Substitutions in a minibinder against a Pontibacillus halophilus acetyltransferase

Target, the acetyltransferase: METKRLILRYFRREDAKRLQEIYHNKKVASTTTIPYPYTIEDATNWIESHEELIEYGGLIPYAIVLKTENRLIGSISLRIHVGQWKGELAAVIDEEYWGKGYGTEAAKACLDEAFSEKGINKVFAQAIGSNHPSIETIKKIGMKLDGSLRQDLWHDGQFKDVLIFSILKREWESEGN

Starting binder, 68 residues: MTPAELKRAILAEYPDAPTDFVDWLFDFIEYFADRDPETSERLNAFAERLFESGKLRDVIYHNNGKLN

Folding the sequences together gives this model.
């Protein structure tokens, strides 16, 4: 799948080293549940888990490749609740590439696929309540707040709020998609 | 193991981990239980293989459903 600046493709085993470089980052760990340190073995095991989940329609895990550099700059995935026609969106962008709209561009492409090709009714995403950059991206892709789960996550030695946002197929279509 | 027994064993092994991937995976397995039992069995075997090898930990923490 292609966008203006990006290629979205399944991961290859060879991506593990570059994925490790992106994920072995304290700022990434502080806004996700990704472990720190993050190793090549962690990346390899995660990539190897994809085949069966893809085959049975449970996961769509994309490597985000920047066309101009031919370089992996992140990941975006849709985890499918098959019996509820609902997808959960997750993404990580290399810190070096933050603030350039790549996350928004990738997310919009995944929403397009989910609603046009996968028969999905709803896509949702979660953010830690203090993660304002992630929340800004979520709002830019057209998601609306569904709710706040107060102190739902024990993370980094603190109870954190988790915000849940979503977008419906009919809302995506009404915006010219 | 049965899906229920396996889920309990996984949650007992990783009591401090986020449960969202495990909950999703076993809902996914259960969705197929009556609809496509062969798929349900293959997914359960996949989960059991990852658990017994210790690789499941790396998947549980990675699939958290958050944007960054």
């Amino acid at each position: 799948m292609e966008t203006k600046r990006l290629i979205l493709r399944y991961f290859r085993r060879e991506d593990a080293k570059r994925l490790q470089e992106i994920y072995h980052n304290k700022k990434v760990a502080s806004t996700t549940t990704i472990p720190y340190p993050y190793t090549i073995e962690d990346a390899t095991n995660w990539i190897e888990s994809h085949e069966e989940l893809i085959e049975y329609g449970g996961l769509i895990p994309y490597a985000i490749v920047l066309k101009t550099e031919n370089r992996l700059i992140g990941s975006i995935s849709l985890r499918i609740h098959v019996g509820q026609w609902k997808g959960e969106l997750a993404a990580v962008i290399d810190e070096e590439y933050w603030g350039k709209g790549y996350g928004t561009e990738a997310a919009k492409a995944c929403l397009d696929e989910a609603f046009s090709e996968k028969g999905i009714n709803k896509v949702f995403a979660q953010a830690i309540g203090s993660n304002h950059p992630s929340i800004e991206t979520i709002k830019k892709i057209g998601m609306k707040l569904d709710g706040s789960l107060r102190q739902d996550l024990w993370h980094d030695g603190q109870f954190k709020d988790v915000l849940i946002f979503s977008i419906l197929k009919r809302e995506w279509e009404s915006e010219g998609n | 193991m049965t899906p229920a027994e396996l889920k309990r064993a996984i949650l007992a092994e990783y009591p401090d981990a986020p449960t969202d991937f495990v909950d999703w995976l076993f809902d996914f397995i259960e969705y197929f239980a009556d609809r496509d039992p062969e798929t349900s069995e293959r997914l359960n075997a996949f989960a059991e293989r990852l658990f017994e090898s210790g690789k499941l930990r790396d998947v549980i923490y990675h699939n958290n459903g958050k944007l960054n």

The binder's second and third helices lie around target L53 and Y56, its fourth runs past target D42, N45 and W46, and its tail, residues 63 to 68, meets the target strands carrying A91 and Q126. All structures and effects here are computed by modelling, not measured. Each design is compared with the parent sequence, the best so far.

Design 1 makes D58S and L67W. D58 hydrogen-bonds to target N45 beside the like-charged D42, and L67 rests among target L89, A91, A125 and I138. Before this goes on an order sheet, is it expected to hurt binding?

Prediction: No, it helps, and this becomes the parent sequence. S58 hydrogen-bonds to both target D42 and N45, while W67 also reaches target A107. Relieved repulsion and a fuller hydrophobic pocket could each contribute.

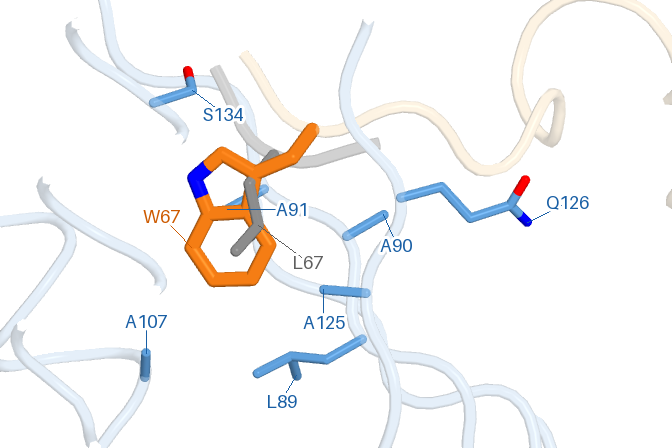
L67W among target L89, A91, A107 and A125, with the old side chain gray, the new one orange and target residues blue. Throughout, dashed lines are the polar contacts of just the one model drawn; some don't hold up in repeat predictions, and the text doesn't count them.

Design 2 makes D20Y, L25N and H62R. D20 lies near target E88, L25 grazes target L53, and H62 hydrogen-bonds to target Y23 and Y38 beside W46. Tighter or looser binding?

Prediction: Much looser. Y20 makes little contact and N25 nothing lasting. R62 leaves the aromatic cluster for target T33 and the like-charged R79, a plausible cost.

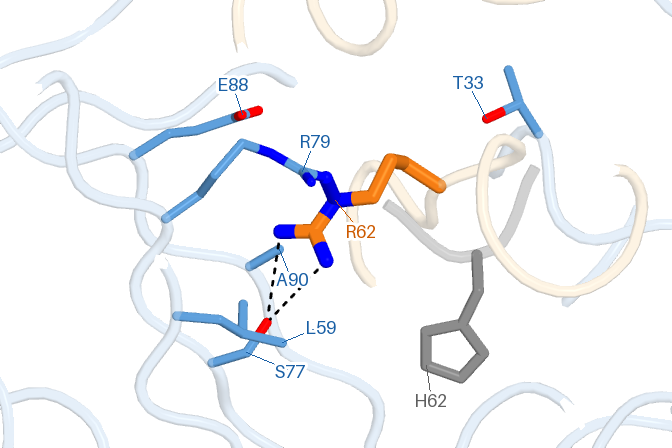
H62R near target T33, R79 and E88, with the old binder overlaid on the new pose.

Design 3 makes P18S and Y61I. P18, in a loop, brushes target T33, and Y61 leans on target P35. What is the verdict?

Prediction: Unfavourable, with weaker binding. S18 has no stable partner. I61 adds target Y38 and D42, but the binder's H62 loses its bond to target Y23, which may outweigh the gain.

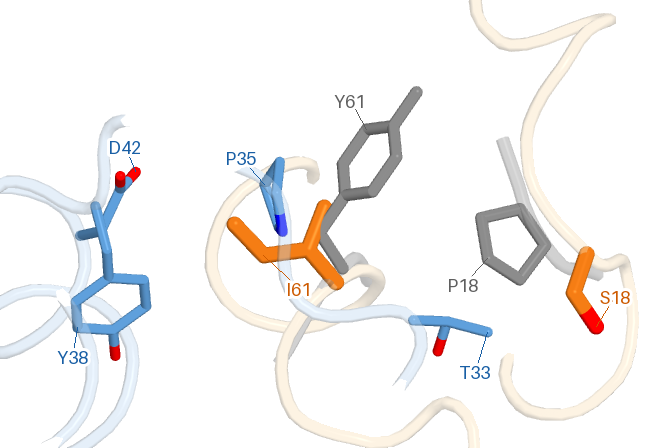
Y61I and P18S with target T33, P35, Y38 and D42.

Design 4 makes W67F and N68Q. W67 fills the pocket at target L89 and I138, and N68 lies along target A91 to I93. Does the binder hold on more or less avidly?

Prediction: Apparently neither. F67 keeps both pocket contacts, and Q68 bonds to target T31 and N131 while staying paired with the A91 backbone. A smaller aromatic ring seems to serve here.

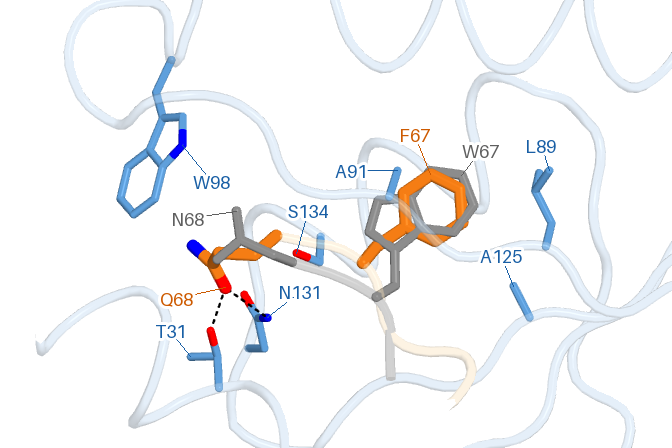
W67F and N68Q with target T31, L89, A91 and W98.

Design 5 makes V59L and N64Q. V59 touches target S49, and N64 hydrogen-bonds to target T33. Is binding lower or higher?

Prediction: Essentially the same. L59 adds target W46, and Q64 bonds to target T33 through its backbone. Both keep their chemical character, which may explain the tolerance.

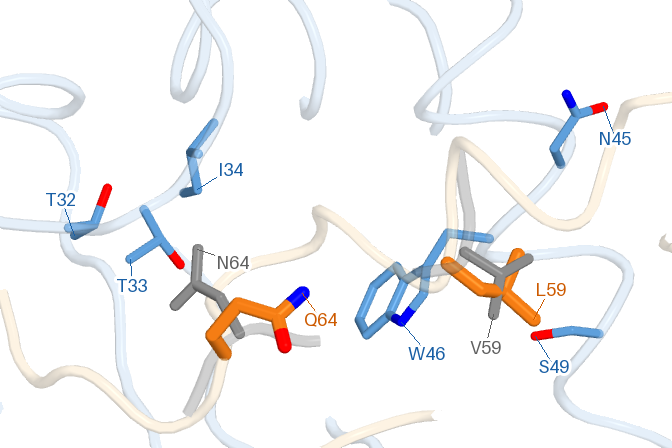
N64Q and V59L with target T33, W46 and S49.

Design 6 makes W24Q, L43T and H62Y. W24 spans target L53, G58, R79 and H81, L43 meets target Y56, and H62 sits among target Y23, Y38 and W46. What does this do to binding?

Prediction: It weakens binding greatly. Q24 loses target L53, T43 offers Y56 less nonpolar surface, and Y62 trades a hydrogen bond with target Y38 for one with S75. Lost hydrophobic burial is a likely cause, though no substitution is isolated.

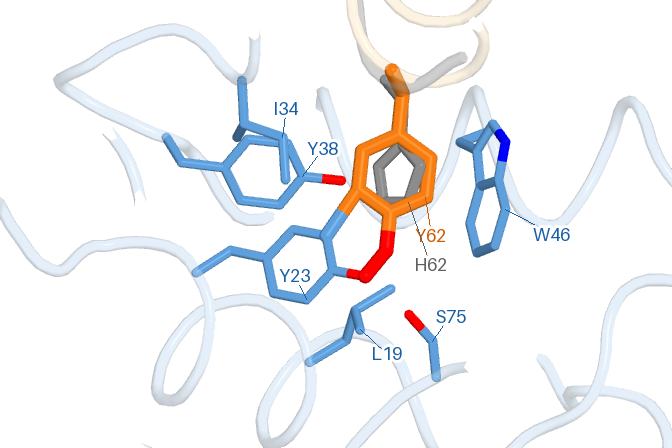
H62Y among target Y23, Y38, W46 and S75.

Design 7 makes F21M, Y61E and K66R. The old residues touch target L53, P35, and T32 with V162, respectively. Would ordering this mean a loss of predicted binding?

Prediction: Yes, binding suffers. M21 shifts to target R79, E61 stays on P35, and R66 moves to T33 and Q126. Removing aromatic rings from nonpolar partners may be the cost.

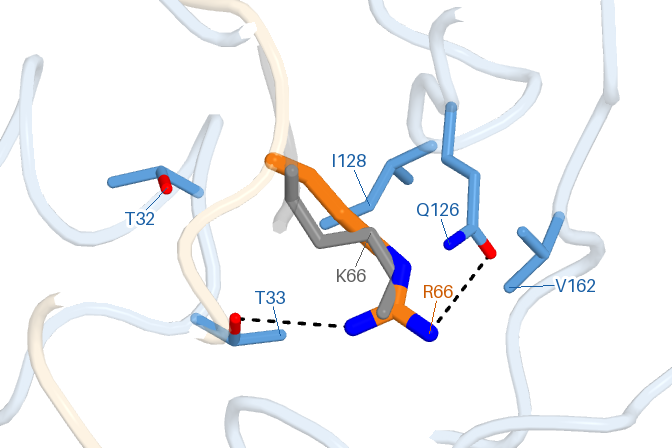
K66R with target T32, T33, Q126 and V162.

Design 8 makes R42A, K55R and K66E. R42 hydrogen-bonds to target Y56, K55 forms a salt bridge with target E48, and K66 touches target T32 and V162. Is binding tighter or looser?

Prediction: Neither, really. R55 keeps the bridge, A42 drops the hydrogen bond, and E66 bonds to the target's T33 backbone. Positive charge looks dispensable at binder positions 42 and 66.

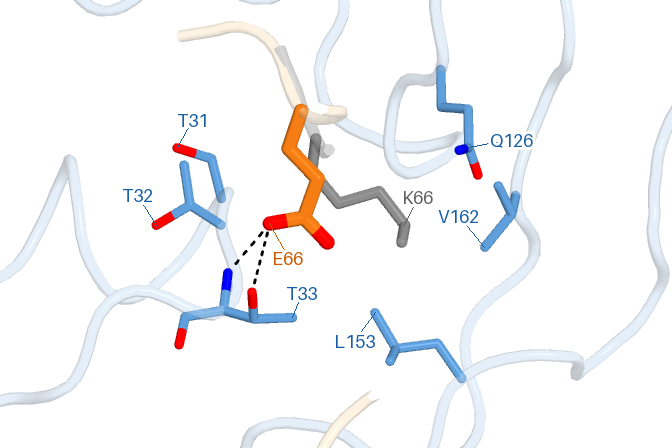
K66E with target T32, T33 and V162.

Design 9 makes R57Y and S58Q. R57 only skims target D42, while S58 hydrogen-bonds to target D42 and N45. How does the pair fare?

Prediction: Unfavourably, as binding weakens. Y57 hardly reaches target P35, and Q58 loses both hydrogen bonds. Glutamine is probably too long to bond where serine does.

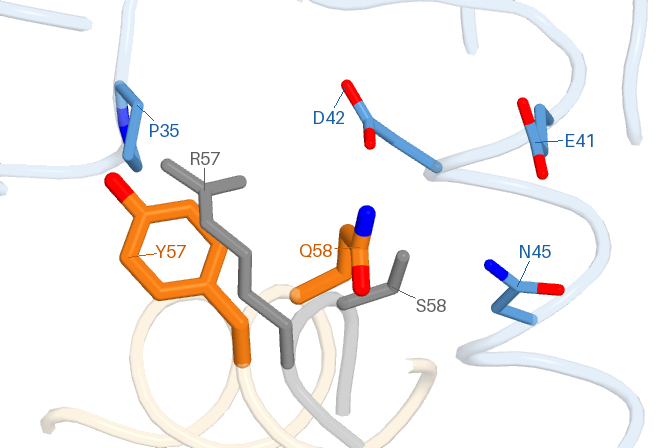
S58Q and R57Y with target P35, D42 and N45.

Design 10 makes L43Q and F46M. L43 lies against target Y56, and F46 covers target S49, E52 and L53. More avid binding, or less?

Prediction: Far less, it seems. Q43 still meets target Y56, and M46 exchanges S49 for Y56. Such small contact changes do not explain the drop, but a polar group at 43 and a missing ring at 46 are both suspects.

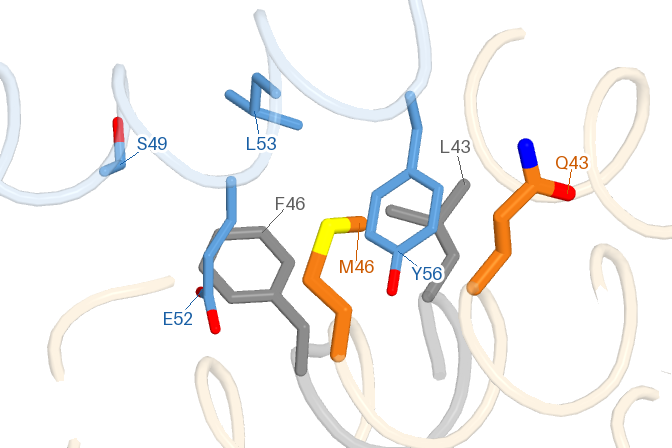
F46M and L43Q with target S49, E52, L53 and Y56.

Design 11 makes F28M, F46H and R49M. F28 covers target Y56 to G58 and V82, F46 covers target S49, E52 and L53, and R49 pairs with target E52. Does binding end up lower or higher?

Prediction: Neither, it is about level. M28 retains target G57 and V82, and M49 gives up the salt bridge. H46 keeps phenylalanine's partners and bonds to the target's S49 backbone, suggesting that a flat ring suffices.

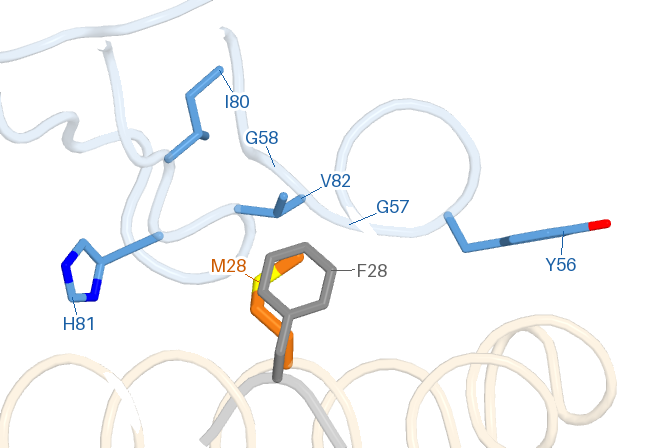
F28M with target Y56, G57, G58 and V82.

Design 12 makes F28T and L43D. Both old residues touch target Y56, and F28 also reaches target V82. What happens to binding?

Prediction: It weakens sharply. T28 scarcely reaches either partner, and D43 sets a charge against the target's Y56 ring. Every polar replacement of L43 has come in a much poorer design, although never alone.

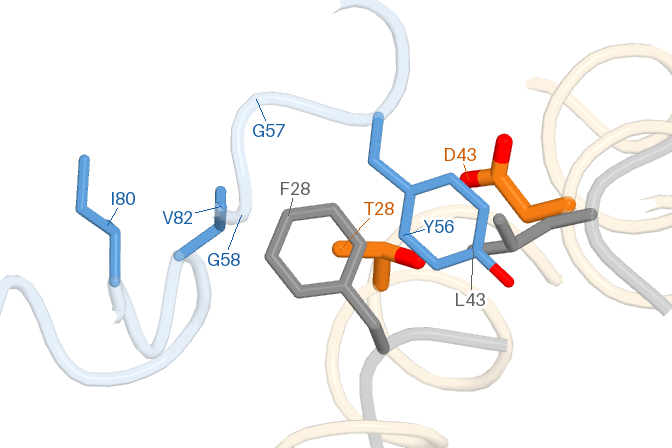
F28T and L43D with target Y56 and V82.

Design 13 makes D20E, F28E and G65R. D20 sits near the like-charged target E88, F28 covers target Y56 and V82, and G65 has only glancing contact with target E88, A90 and Q126. Before ordering, should we expect binding to suffer?

Prediction: No, it improves, and this becomes the parent sequence. E28 hydrogen-bonds to target Y56 and the V82 backbone, and the binder's W24 and F32 now touch Y56. R65 bonds to target S77 and lies along E88 and A90, despite the nearby positive R79. E20 just grazes target R79. Added hydrogen bonds, filled space and eased repulsion may all help.

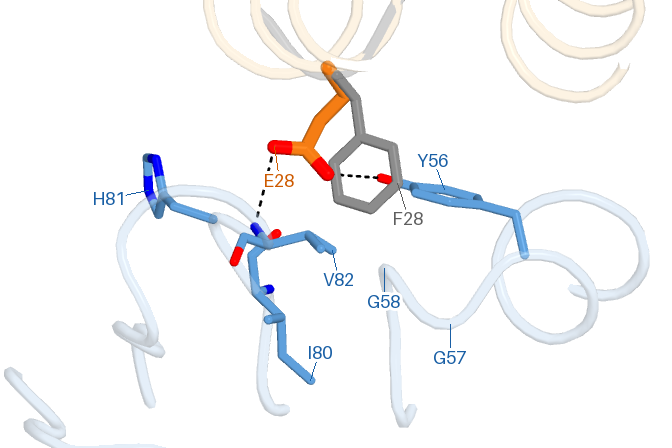
F28E with target Y56, G58 and V82.

Design 14 makes F46G, S58Q and W67M. F46 covers target S49, E52 and L53, S58 bonds to target D42 and N45, and W67 occupies the target's L89 pocket. Tighter or looser?

Prediction: Looser. G46 has almost no contact, Q58 again loses its hydrogen bonds, and M67 no longer reaches target L89 or T137. Any of these losses could account for it.

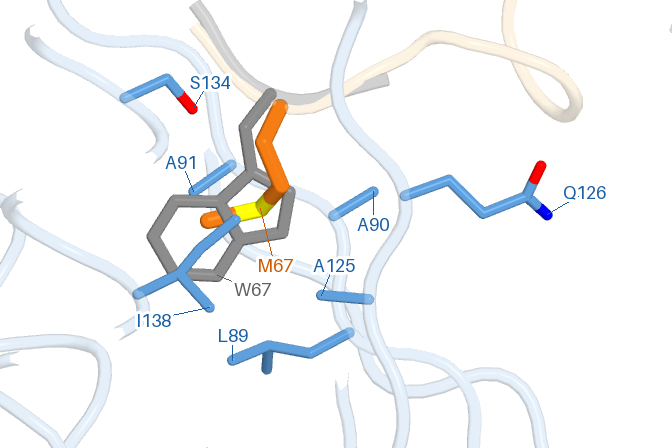
W67M with target L89, A91, A125 and I138.

Design 15 makes F46M, N63F and R65Q. F46 lies on target S49, E52 and L53, N63 brushes target R79, and R65 bonds to target S77. What is the verdict here?

Prediction: Very unfavourable, with much weaker binding. M46 loses target S49, F63 contacts W46 and R79, and Q65 turns toward Y23. Losing the ring at 46 or the arginine's anchoring may outweigh the new contacts.

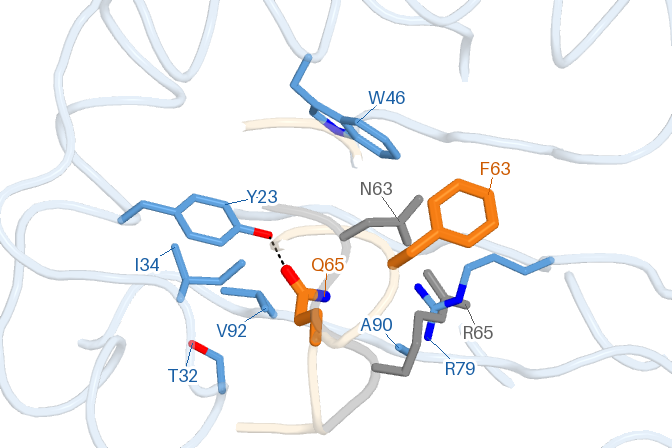
R65Q and N63F with target Y23, W46 and R79.

Design 16 makes F46R, H62F and N64Y. F46 covers target S49, E52 and L53, H62 hydrogen-bonds to target Y38, and N64 to target T33. Does the binder bind more or less avidly?

Prediction: Less avidly, it seems. R46 forms a salt bridge with target E52 but leaves L53. F62 keeps its neighbours without the hydrogen bond, and Y64 moves to target Y23 and S75. The new interactions apparently fail to repay those lost.

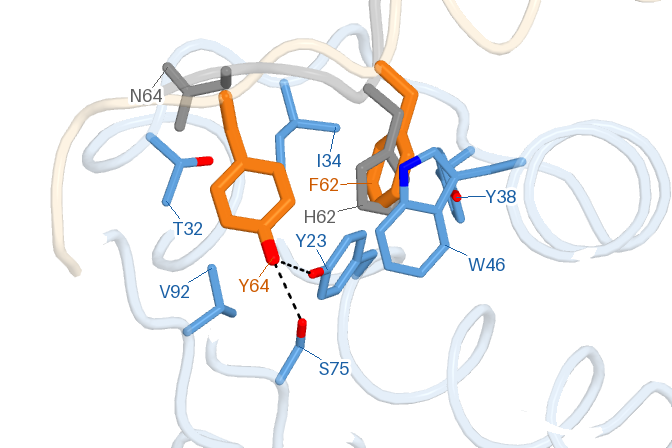
N64Y and H62F with target Y23, Y38, W46 and S75.

The best overall is design 13, carrying D20E, F28E, D58S, G65R and L67W. It is predicted to bind far better than the starting binder, with a confidently modelled interface.

Final binder: MTPAELKRAILAEYPDAPTEFVDWLFDEIEYFADRDPETSERLNAFAERLFESGKLRSVIYHNNRKWN

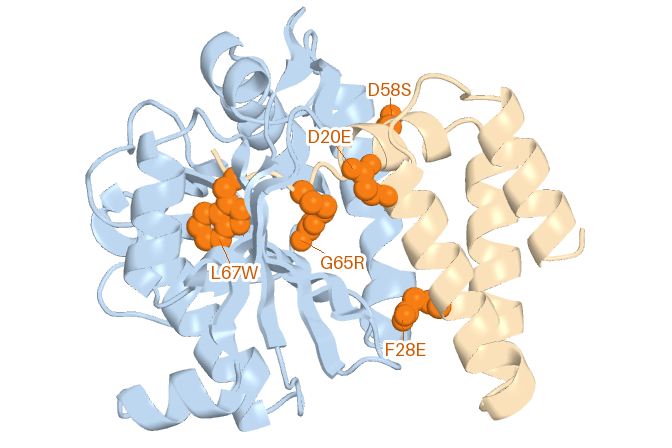
The final complex, target pale blue and binder pale orange, with side chains that differ from the start as orange spheres.

Since substitutions always came in groups, preferences at single positions are inferences. Around target L53 and Y56, the predictions favor nonpolar cover from the binder's F21, W24 and L43, a flat ring at 46, and a long side chain at 28, where glutamate can hydrogen-bond. On the fourth helix they favor small, polar serine at 58, tyrosine at 61 against target P35, and histidine at 62 in the target's aromatic cluster. In the tail they favor arginine at 65 reaching target S77 and an aromatic residue at 67 between target L89 and I138.

Binder positions 42, 49, 59 and 68 accept the changes tried. The predictions argue against polar residues at 43, glutamine at 58, losing the ring at 46, and replacing H62.